Swapping residues in a minibinder against ADP-ribose pyrophosphatase

The target is ADP-ribose pyrophosphatase, with this sequence: MPIKTPFVATDSIIECFDDNGNFNGIVLIKRGNRPYGTALPGGFVEIGERVEDACVREMKEETGLEVSLRHLLGVYSDPKRDPRFHTVSVVYISRASGFPKAGDDAKECALFHLSQIPWEDLVFDHEKILRDYLNYKENC

The starting minibinder is: SEEEEEEEEEEEKLLVGYSKEQREMILLLYDSLRELYKKPKNTPLKQMMIKYIRRYIKEIKAQQ

In silico complex, binder last:
Amino acid sequence: MPIKTPFVATDSIIECFDDNGNFNGIVLIKRGNRPYGTALPGGFVEIGERVEDACVREMKEETGLEVSLRHLLGVYSDPKRDPRFHTVSVVYISRASGFPKAGDDAKECALFHLSQIPWEDLVFDHEKILRDYLNYKENC
Amino acid sequence: SEEEEEEEEEEEKLLVGYSKEQREMILLLYDSLRELYKKPKNTPLKQMMIKYIRRYIKEIKAQQ
């Protein structure tokens, strides 16, 4: 019997720091598949997996970074946020040292200074997520 | 796989005659299938998503 439910995803704003503890920026991904554009790294939660563990796993897979989760930014659940399917994303702020590297997939990831976020190229609801992040960061 | 590649080629040939909105969704869904097929592990979620996406494409292609 088919069960119909939204897919659960997780995304993260990875704050990257250098060896001296200086903030170097956040990680964004240039998508190699539709919808084309720039996105936060992330992916789907597997059956039997905690969302925290999925987030850490996806950040390693997509960026090569070992992250620590620092804050639950929010749950993003607009049914139209993903043009493909009904998805719900649990979004974390996380921290890593070093530089991101794309894995063997077609995606390109890089560090962006907060002033360099390509707002007009963001896909899904990631503009809203990143604006919520900037508000959070300003009030901390 | 060869089945995945043949399916993609056949679908590109069959996009003529659909509305712009239908074509954009079909292409989104085909790209999603390609992403899933590249994943090395055949998890239960992967299997569920492939079946869901294939059904959704068929529903869009069912004219009228």

All structures and binding effects here are computed estimates that only experiments could confirm.

What do L27M, L28D and L45I together do to binding? They are predicted to weaken it greatly, leaving no reliable bound structure. In the starting design, our first incumbent, binder Leu27 rests on target Arg34, Leu28 on target Arg34, Pro35, Pro83 and Arg84, and Leu45 on target Phe7 and Glu46. Replacing the well-surrounded Leu28 with a short, charged aspartate is a plausible culprit, though the swaps are not tested apart.

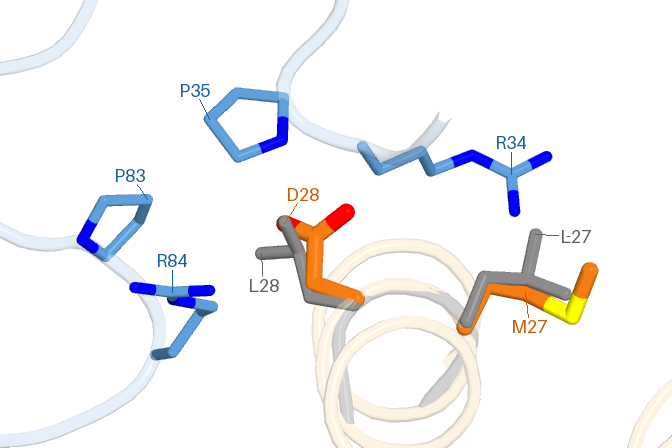
L28D and L27M near target Arg34, Pro35, Pro83 and Arg84, with old side chains gray, new ones orange and target residues blue. In every panel, a dashed line is a polar contact in that particular model; some don't hold up in repeat predictions, and the text doesn't count them.

If P44W were made, would binding suffer? Yes, the prediction is much worse. Binder Pro44, early in helix 3, only grazes target Ile47, whereas tryptophan lies against it. New polar contacts appear elsewhere, but binder Thr43 loses its hydrogen bond and packing with target Glu46, and Met49 leaves target Phe7. The bulky ring seems to gain its contact by unseating its neighbors, and the swap is dropped.

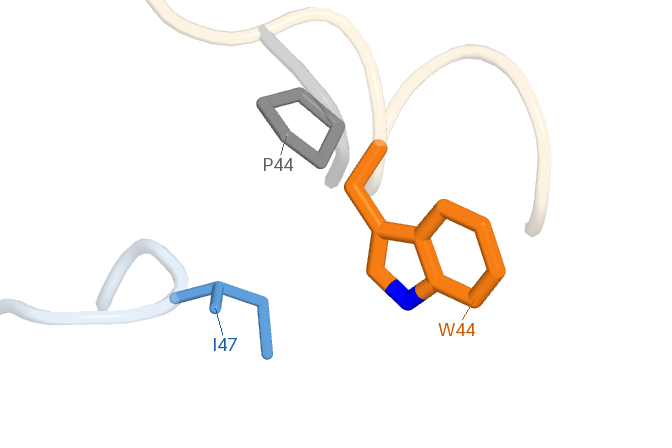
P44W beside target Ile47.

What happens to binding in the S32M variant? It likely stays put. Binder Ser32 in helix 2 brushes target Arg84 and Phe85; methionine packs against both and reaches Phe44, while binder Met25 settles on Arg84. There appears to be room for a longer side chain, but the added contact brings no clear benefit, so serine stays.

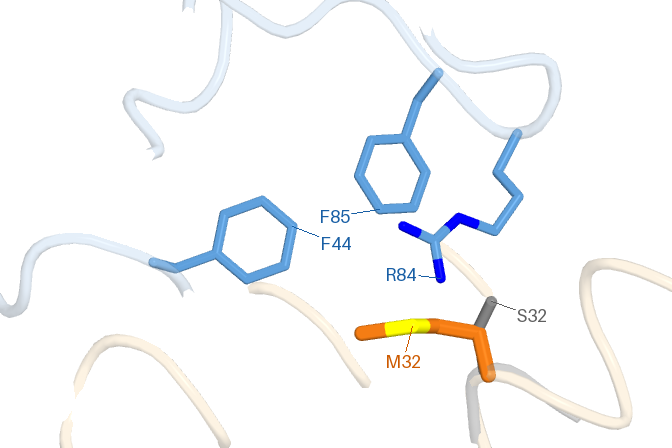
S32M with target Phe44, Arg84 and Phe85.

Is the M49K and Y56V variant affinity-enhancing, affinity-reducing or neutral? It is predicted to be strongly affinity-reducing, with no dependable pose, and is discarded. Binder Met49 in helix 3 sits against target Phe7, Phe44 and Phe85, while Tyr56 hardly reaches target Arg84. Lysine matches methionine roughly in length, but burying its charge among aromatic rings is probably costly. The valine may contribute too.

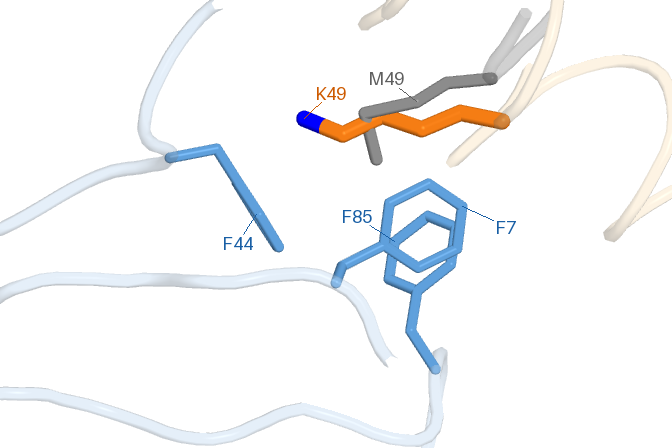
M49K with target Phe7, Phe44 and Phe85.

What do E35D and I53L do to binding? Nothing notable; predicted binding holds steady and the incumbent stands. The shorter Asp35 in binder helix 2 gives up glutamate's salt bridge to target Arg31 but keeps the hydrogen bond and packing with Asn33. Leu53 in helix 3 meets target Phe85 as isoleucine did, and binder Leu29 gains contact with target Arg84. Preserving each side chain's chemical character seems sufficient here.

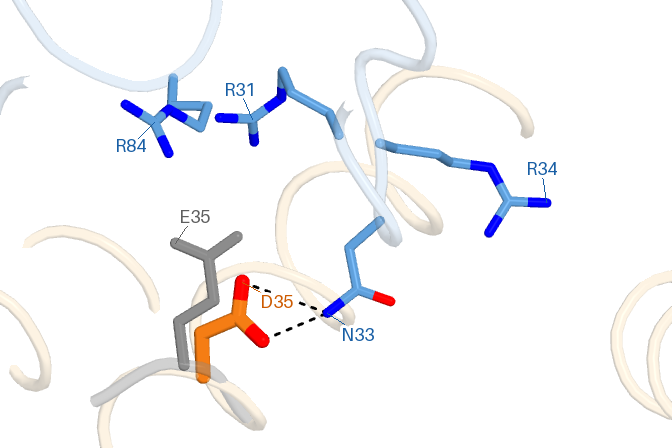
E35D with target Arg31, Asn33, Arg34 and Arg84.

If I26A, K38R and L45H were made, would binding suffer? Yes, the model expects it to, so none is kept. Binder position 26 has no lasting target contact either way, and Arg38 only skims target Asn33, Asp105 and Ala106. In helix 3, His45 retains target Glu46 but trades leucine's contact with Phe7 for Phe44, and binder Glu35 loses its hydrogen bond to Asn33. A polar ring may suit this aromatic surface less well, although shrinking Ile26 could also disturb the binder's fold.

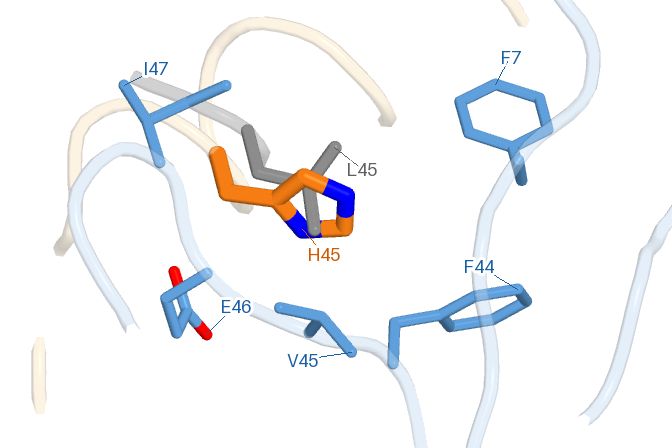
L45H with target Phe7, Phe44, Val45, Glu46 and Ile47.

What happens to binding with E35H and Y52M? It likely falls a long way, and the incumbent remains. Binder His35 abandons target Arg31 and Asn33 to hydrogen-bond with Asp105. Met52 in helix 3 still touches target Phe7 and Phe85, though without tyrosine's ring. Since Asp35 was tolerated without the Arg31 bridge, losing the negative charge or the Asn33 contact is a better guess than losing that bridge alone. The missing ring may also matter.

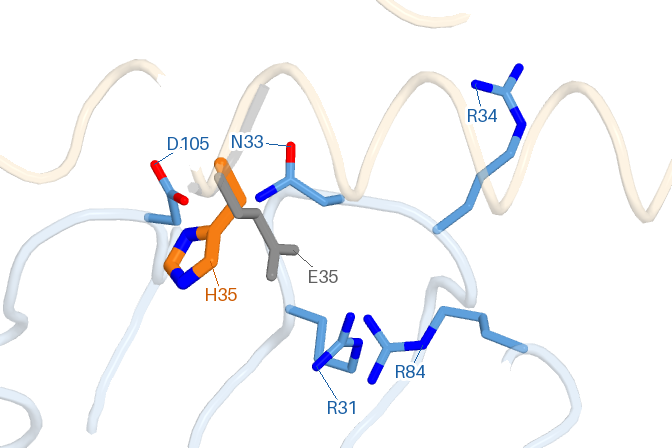
E35H with target Arg31, Asn33, Arg34, Arg84 and Asp105.

How should the M25I and I53F variant be classified? As strongly affinity-reducing in the prediction, which finds no convincing complex, so it is set aside. Binder Met25 in helix 2 lies just within reach of target Pro83 and Arg84, and Ile53 packs against target Phe85. Leucine was acceptable at 53, so phenylalanine may be too large, or branched isoleucine may fit poorly at 25. The contacts cannot settle which.

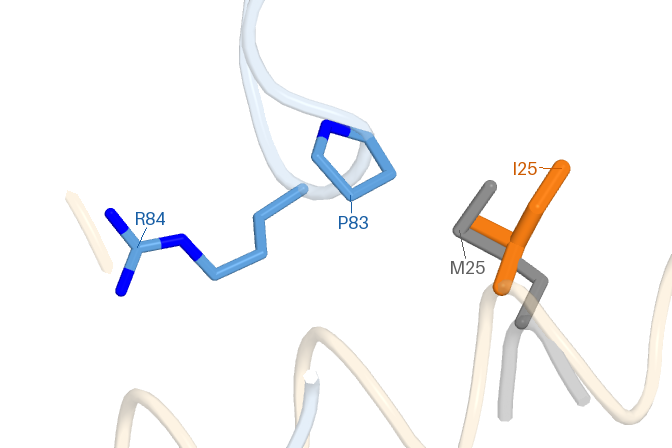
M25I near target Pro83 and Arg84.

What does L29Y do to binding? Little, according to the model. Binder Leu29 in helix 2 makes only glancing contact with target Arg84 and Phe85. Tyrosine packs on Arg84 and hydrogen-bonds to its backbone, and binder Leu45 picks up target Phe44. A new hydrogen bond replaces bonds to water, which may be why it yields no net gain. Leucine stays.

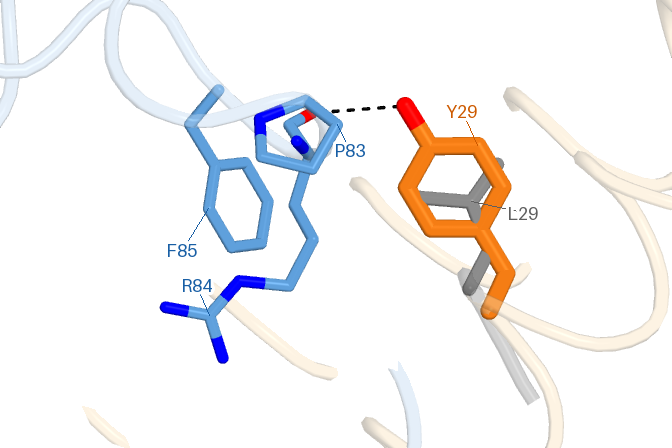
L29Y with target Pro83, Arg84 and Phe85.

If M49D were made, would binding suffer? Yes, severely in the prediction, with no trustworthy pose remaining. This lone swap isolates binder Met49, which is retained. Aspartate is shorter and charged, a poor match for target Phe7, Phe44 and Phe85. Together with the lysine variant, it suggests that this patch wants a nonpolar partner and dislikes charge of either sign.

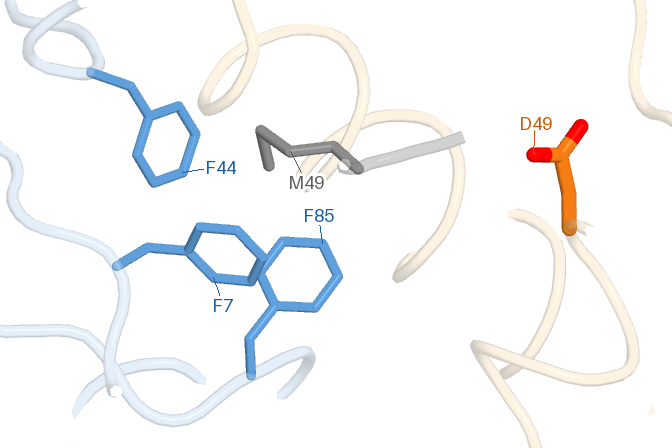
M49D, overlaid on the earlier design's pose, with target Phe7, Phe44 and Phe85.

What happens to binding in the D31G variant? It likely goes up, and this becomes the incumbent. Binder Asp31 in helix 2 packed against target Asn33 and Arg34, forming a salt bridge and a backbone hydrogen bond with the latter. Glycine merely grazes Asn33. However, binder Glu8 in helix 1 now packs against and hydrogen-bonds to target Tyr36, and binder Arg34 hydrogen-bonds to target Asn33 as Glu35 stops doing so. Removing a seemingly useful side chain may let this target loop sit more comfortably against the binder.

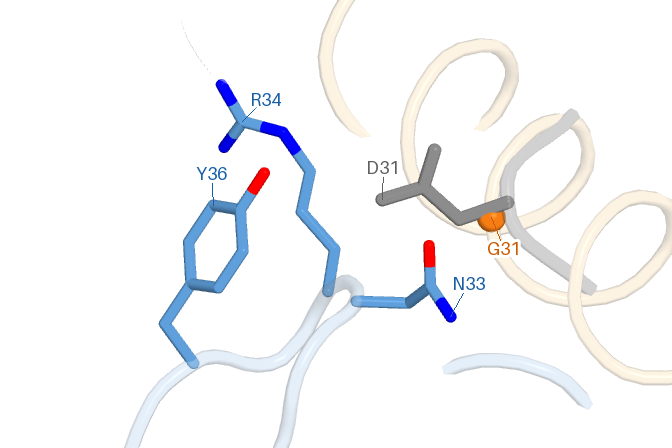
D31G with target Asn33, Arg34 and Tyr36.

Is the E8Y and T43K variant affinity-enhancing, affinity-reducing or neutral? Affinity-reducing, as modelled, so neither swap carries forward. Binder Glu8 had a salt bridge to target Arg34 and a hydrogen bond to Tyr36; tyrosine loses both and scarcely reaches Arg34. In the binder loop before helix 3, Lys43 still touches target Glu46 but lacks threonine's hydrogen bond, and no salt bridge forms despite the opposite charges. Either loss could explain the decline.

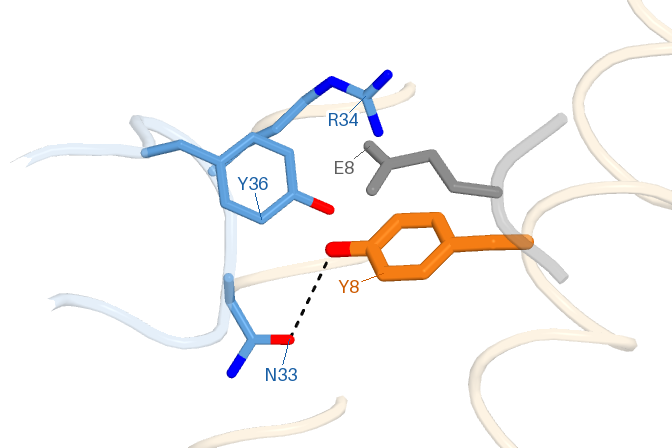
E8Y with target Asn33, Arg34 and Tyr36.

What do M25Q and K41R do to binding? They are predicted to strengthen it, and both enter the incumbent. Where binder Met25 only brushed target Pro83 and Arg84, glutamine hydrogen-bonds to the backbone of both. Binder Arg41, in a loop, just reaches target Glu61, whereas lysine had no steady contact. An amide suits exposed backbone, making Gln25 the likelier source of the gain, although it is not tested alone.

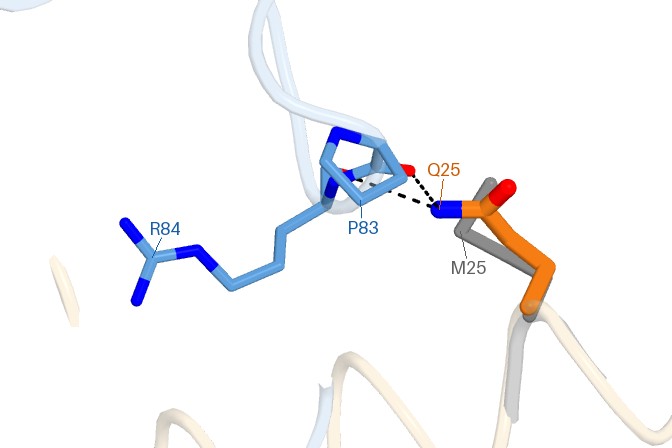
M25Q with target Pro83 and Arg84.

If E35H and T43N were made, would binding suffer? Yes, a large loss is expected, and the incumbent is unchanged. Binder Glu35 by now forms salt bridges with target Arg31 and Arg84 and packs on Asn33; histidine gives these up to lean on Asp105. Binder Arg34 also loses its hydrogen bond to Asn33. Asn43 keeps the hydrogen bond to target Glu46, though not the packing. Both His35 variants fare badly, which points toward an acid at 35 without isolating it.

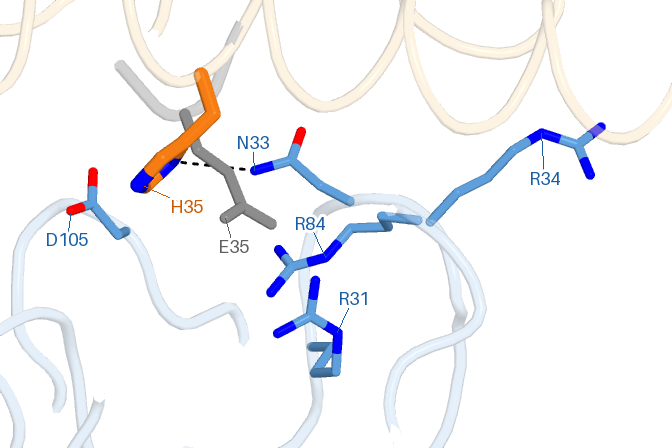
E35H with target Arg31, Asn33, Arg34, Arg84 and Asp105.

What happens to binding with L27E, K39R and T43Y? It likely drops steeply, with no credible bound arrangement, and all are rejected. In the incumbent, binder Leu27 packs along target Arg34, Lys39 lightly touches target Glu58, and Thr43 holds target Glu46. Glutamate would remove a nonpolar surface, and tyrosine may be too bulky for threonine's place, but without a pose these remain guesses.

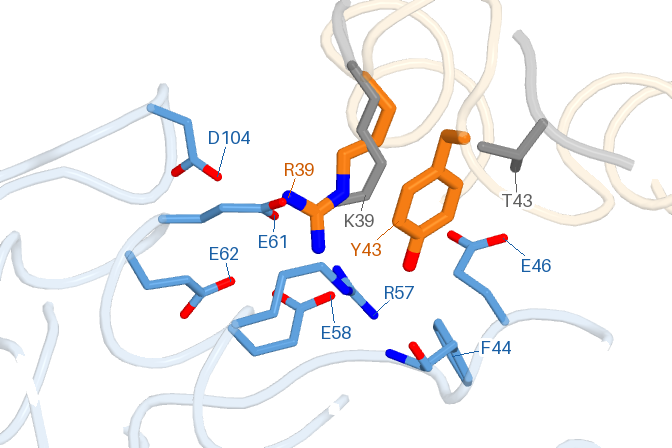
T43Y and K39R, overlaid on the earlier design's pose, with target Phe44, Glu46, Arg57, Glu58, Glu61, Glu62 and Asp104.

How should the L27M and T43D variant be classified? As strongly affinity-reducing by prediction, so it is not adopted. Binder Met27 packs on target Arg34 much as leucine did. Asp43, however, replaces threonine's hydrogen bond with a negative charge beside target Glu46. Binder Leu45 loses target Phe7 and binder Arg34 loses target Asn33, despite new packing by Leu29 and Pro44. Repulsion is the natural suspect, though Met27 appears only in poorly faring variants and cannot be cleared.

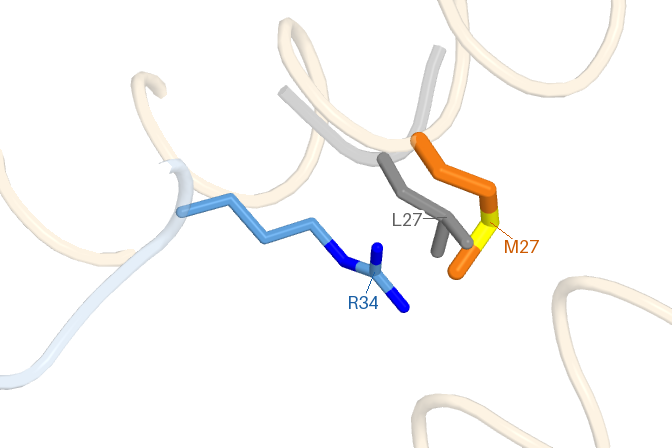
L27M beside target Arg34.

What do E4D, S32A and R55N do to binding? They strengthen it in the model, giving a new incumbent. Binder Ala32 packs on target Phe85, which serine only brushed. Asp4 in helix 1 comes marginally into contact with target Gly32, and position 55 in helix 3 has no steady contact before or after. Shedding a hydroxyl beside an aromatic ring may help, as may alanine's preference for helices. Yet Met32 also packed there without benefit, so contacts alone do not explain the gain.

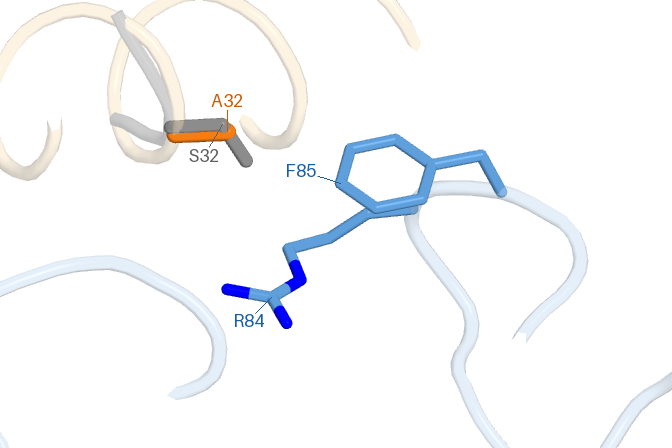
S32A with target Arg84 and Phe85.

If V16A and K38R were made, would binding suffer? No, it is expected to hold steady, and the incumbent stays. Binder loop position 16 remains away from the target, while position 38 in helix 2 exchanges a faint contact with target Ala106 for one with Asn33. Binder Arg41 gains a salt bridge to target Glu61 but approaches the like-charged Arg57, and binder Glu12 loses its bridge to target Arg34. These peripheral changes may simply cancel.

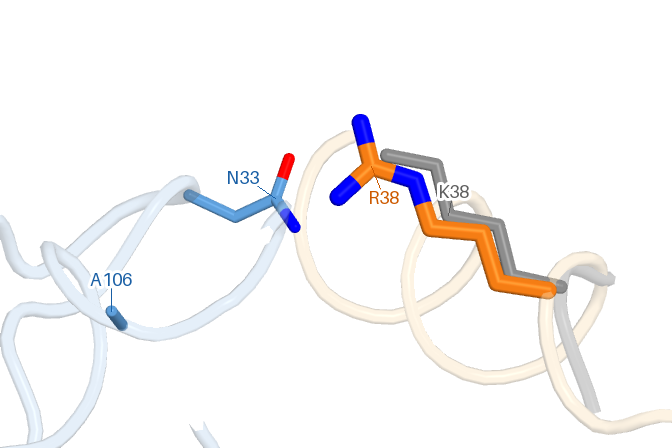
K38R with target Asn33 and Ala106.

The best design overall carries E4D, M25Q, D31G, S32A, K41R and R55N. It is predicted to bind far better than the start, with a confidently modelled interface, and its sequence is: SEEDEEEEEEEEKLLVGYSKEQREQILLLYGALRELYKKPRNTPLKQMMIKYIRNYIKEIKAQQ

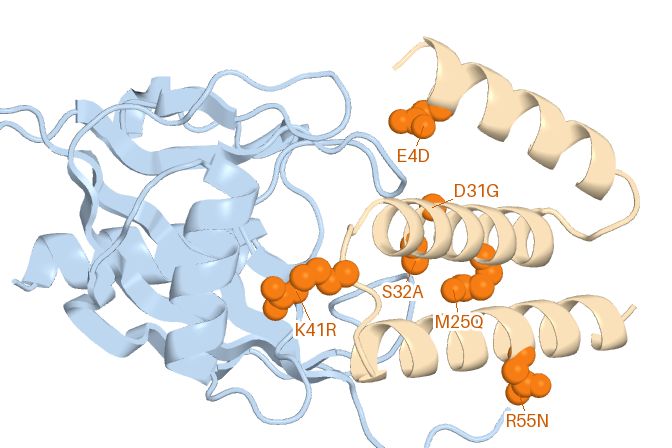
The final complex, with the target pale blue, the binder pale orange and side chains that differ from the start as orange spheres.

The predictions favor a nonpolar face against target Phe7, Phe44 and Phe85, supplied by binder Leu45, Met49, Tyr52 and Ile53, with Leu29 and Ala32 also meeting Phe85. Binder Leu27 and Leu28 cover target Arg34, and Leu28 extends to Pro35, Pro83 and Arg84.

Around that core, they favor well-placed polar groups: an acid at binder position 35 facing target Arg31 and Arg84, glutamates at 8 and 12 near target Arg34, glutamine at 25 for the backbone of target Pro83 and Arg84, and threonine at 43 for target Glu46. At binder position 31, glycine is preferred to aspartate.

They disfavor charge at binder position 49 and tryptophan at 44 and, on evidence from combined swaps, histidine at 35 or 45 and an acid at 28 or 43. Larger side chains at 29 and 32 are tolerated, but their extra contacts bring no predicted gain in binding.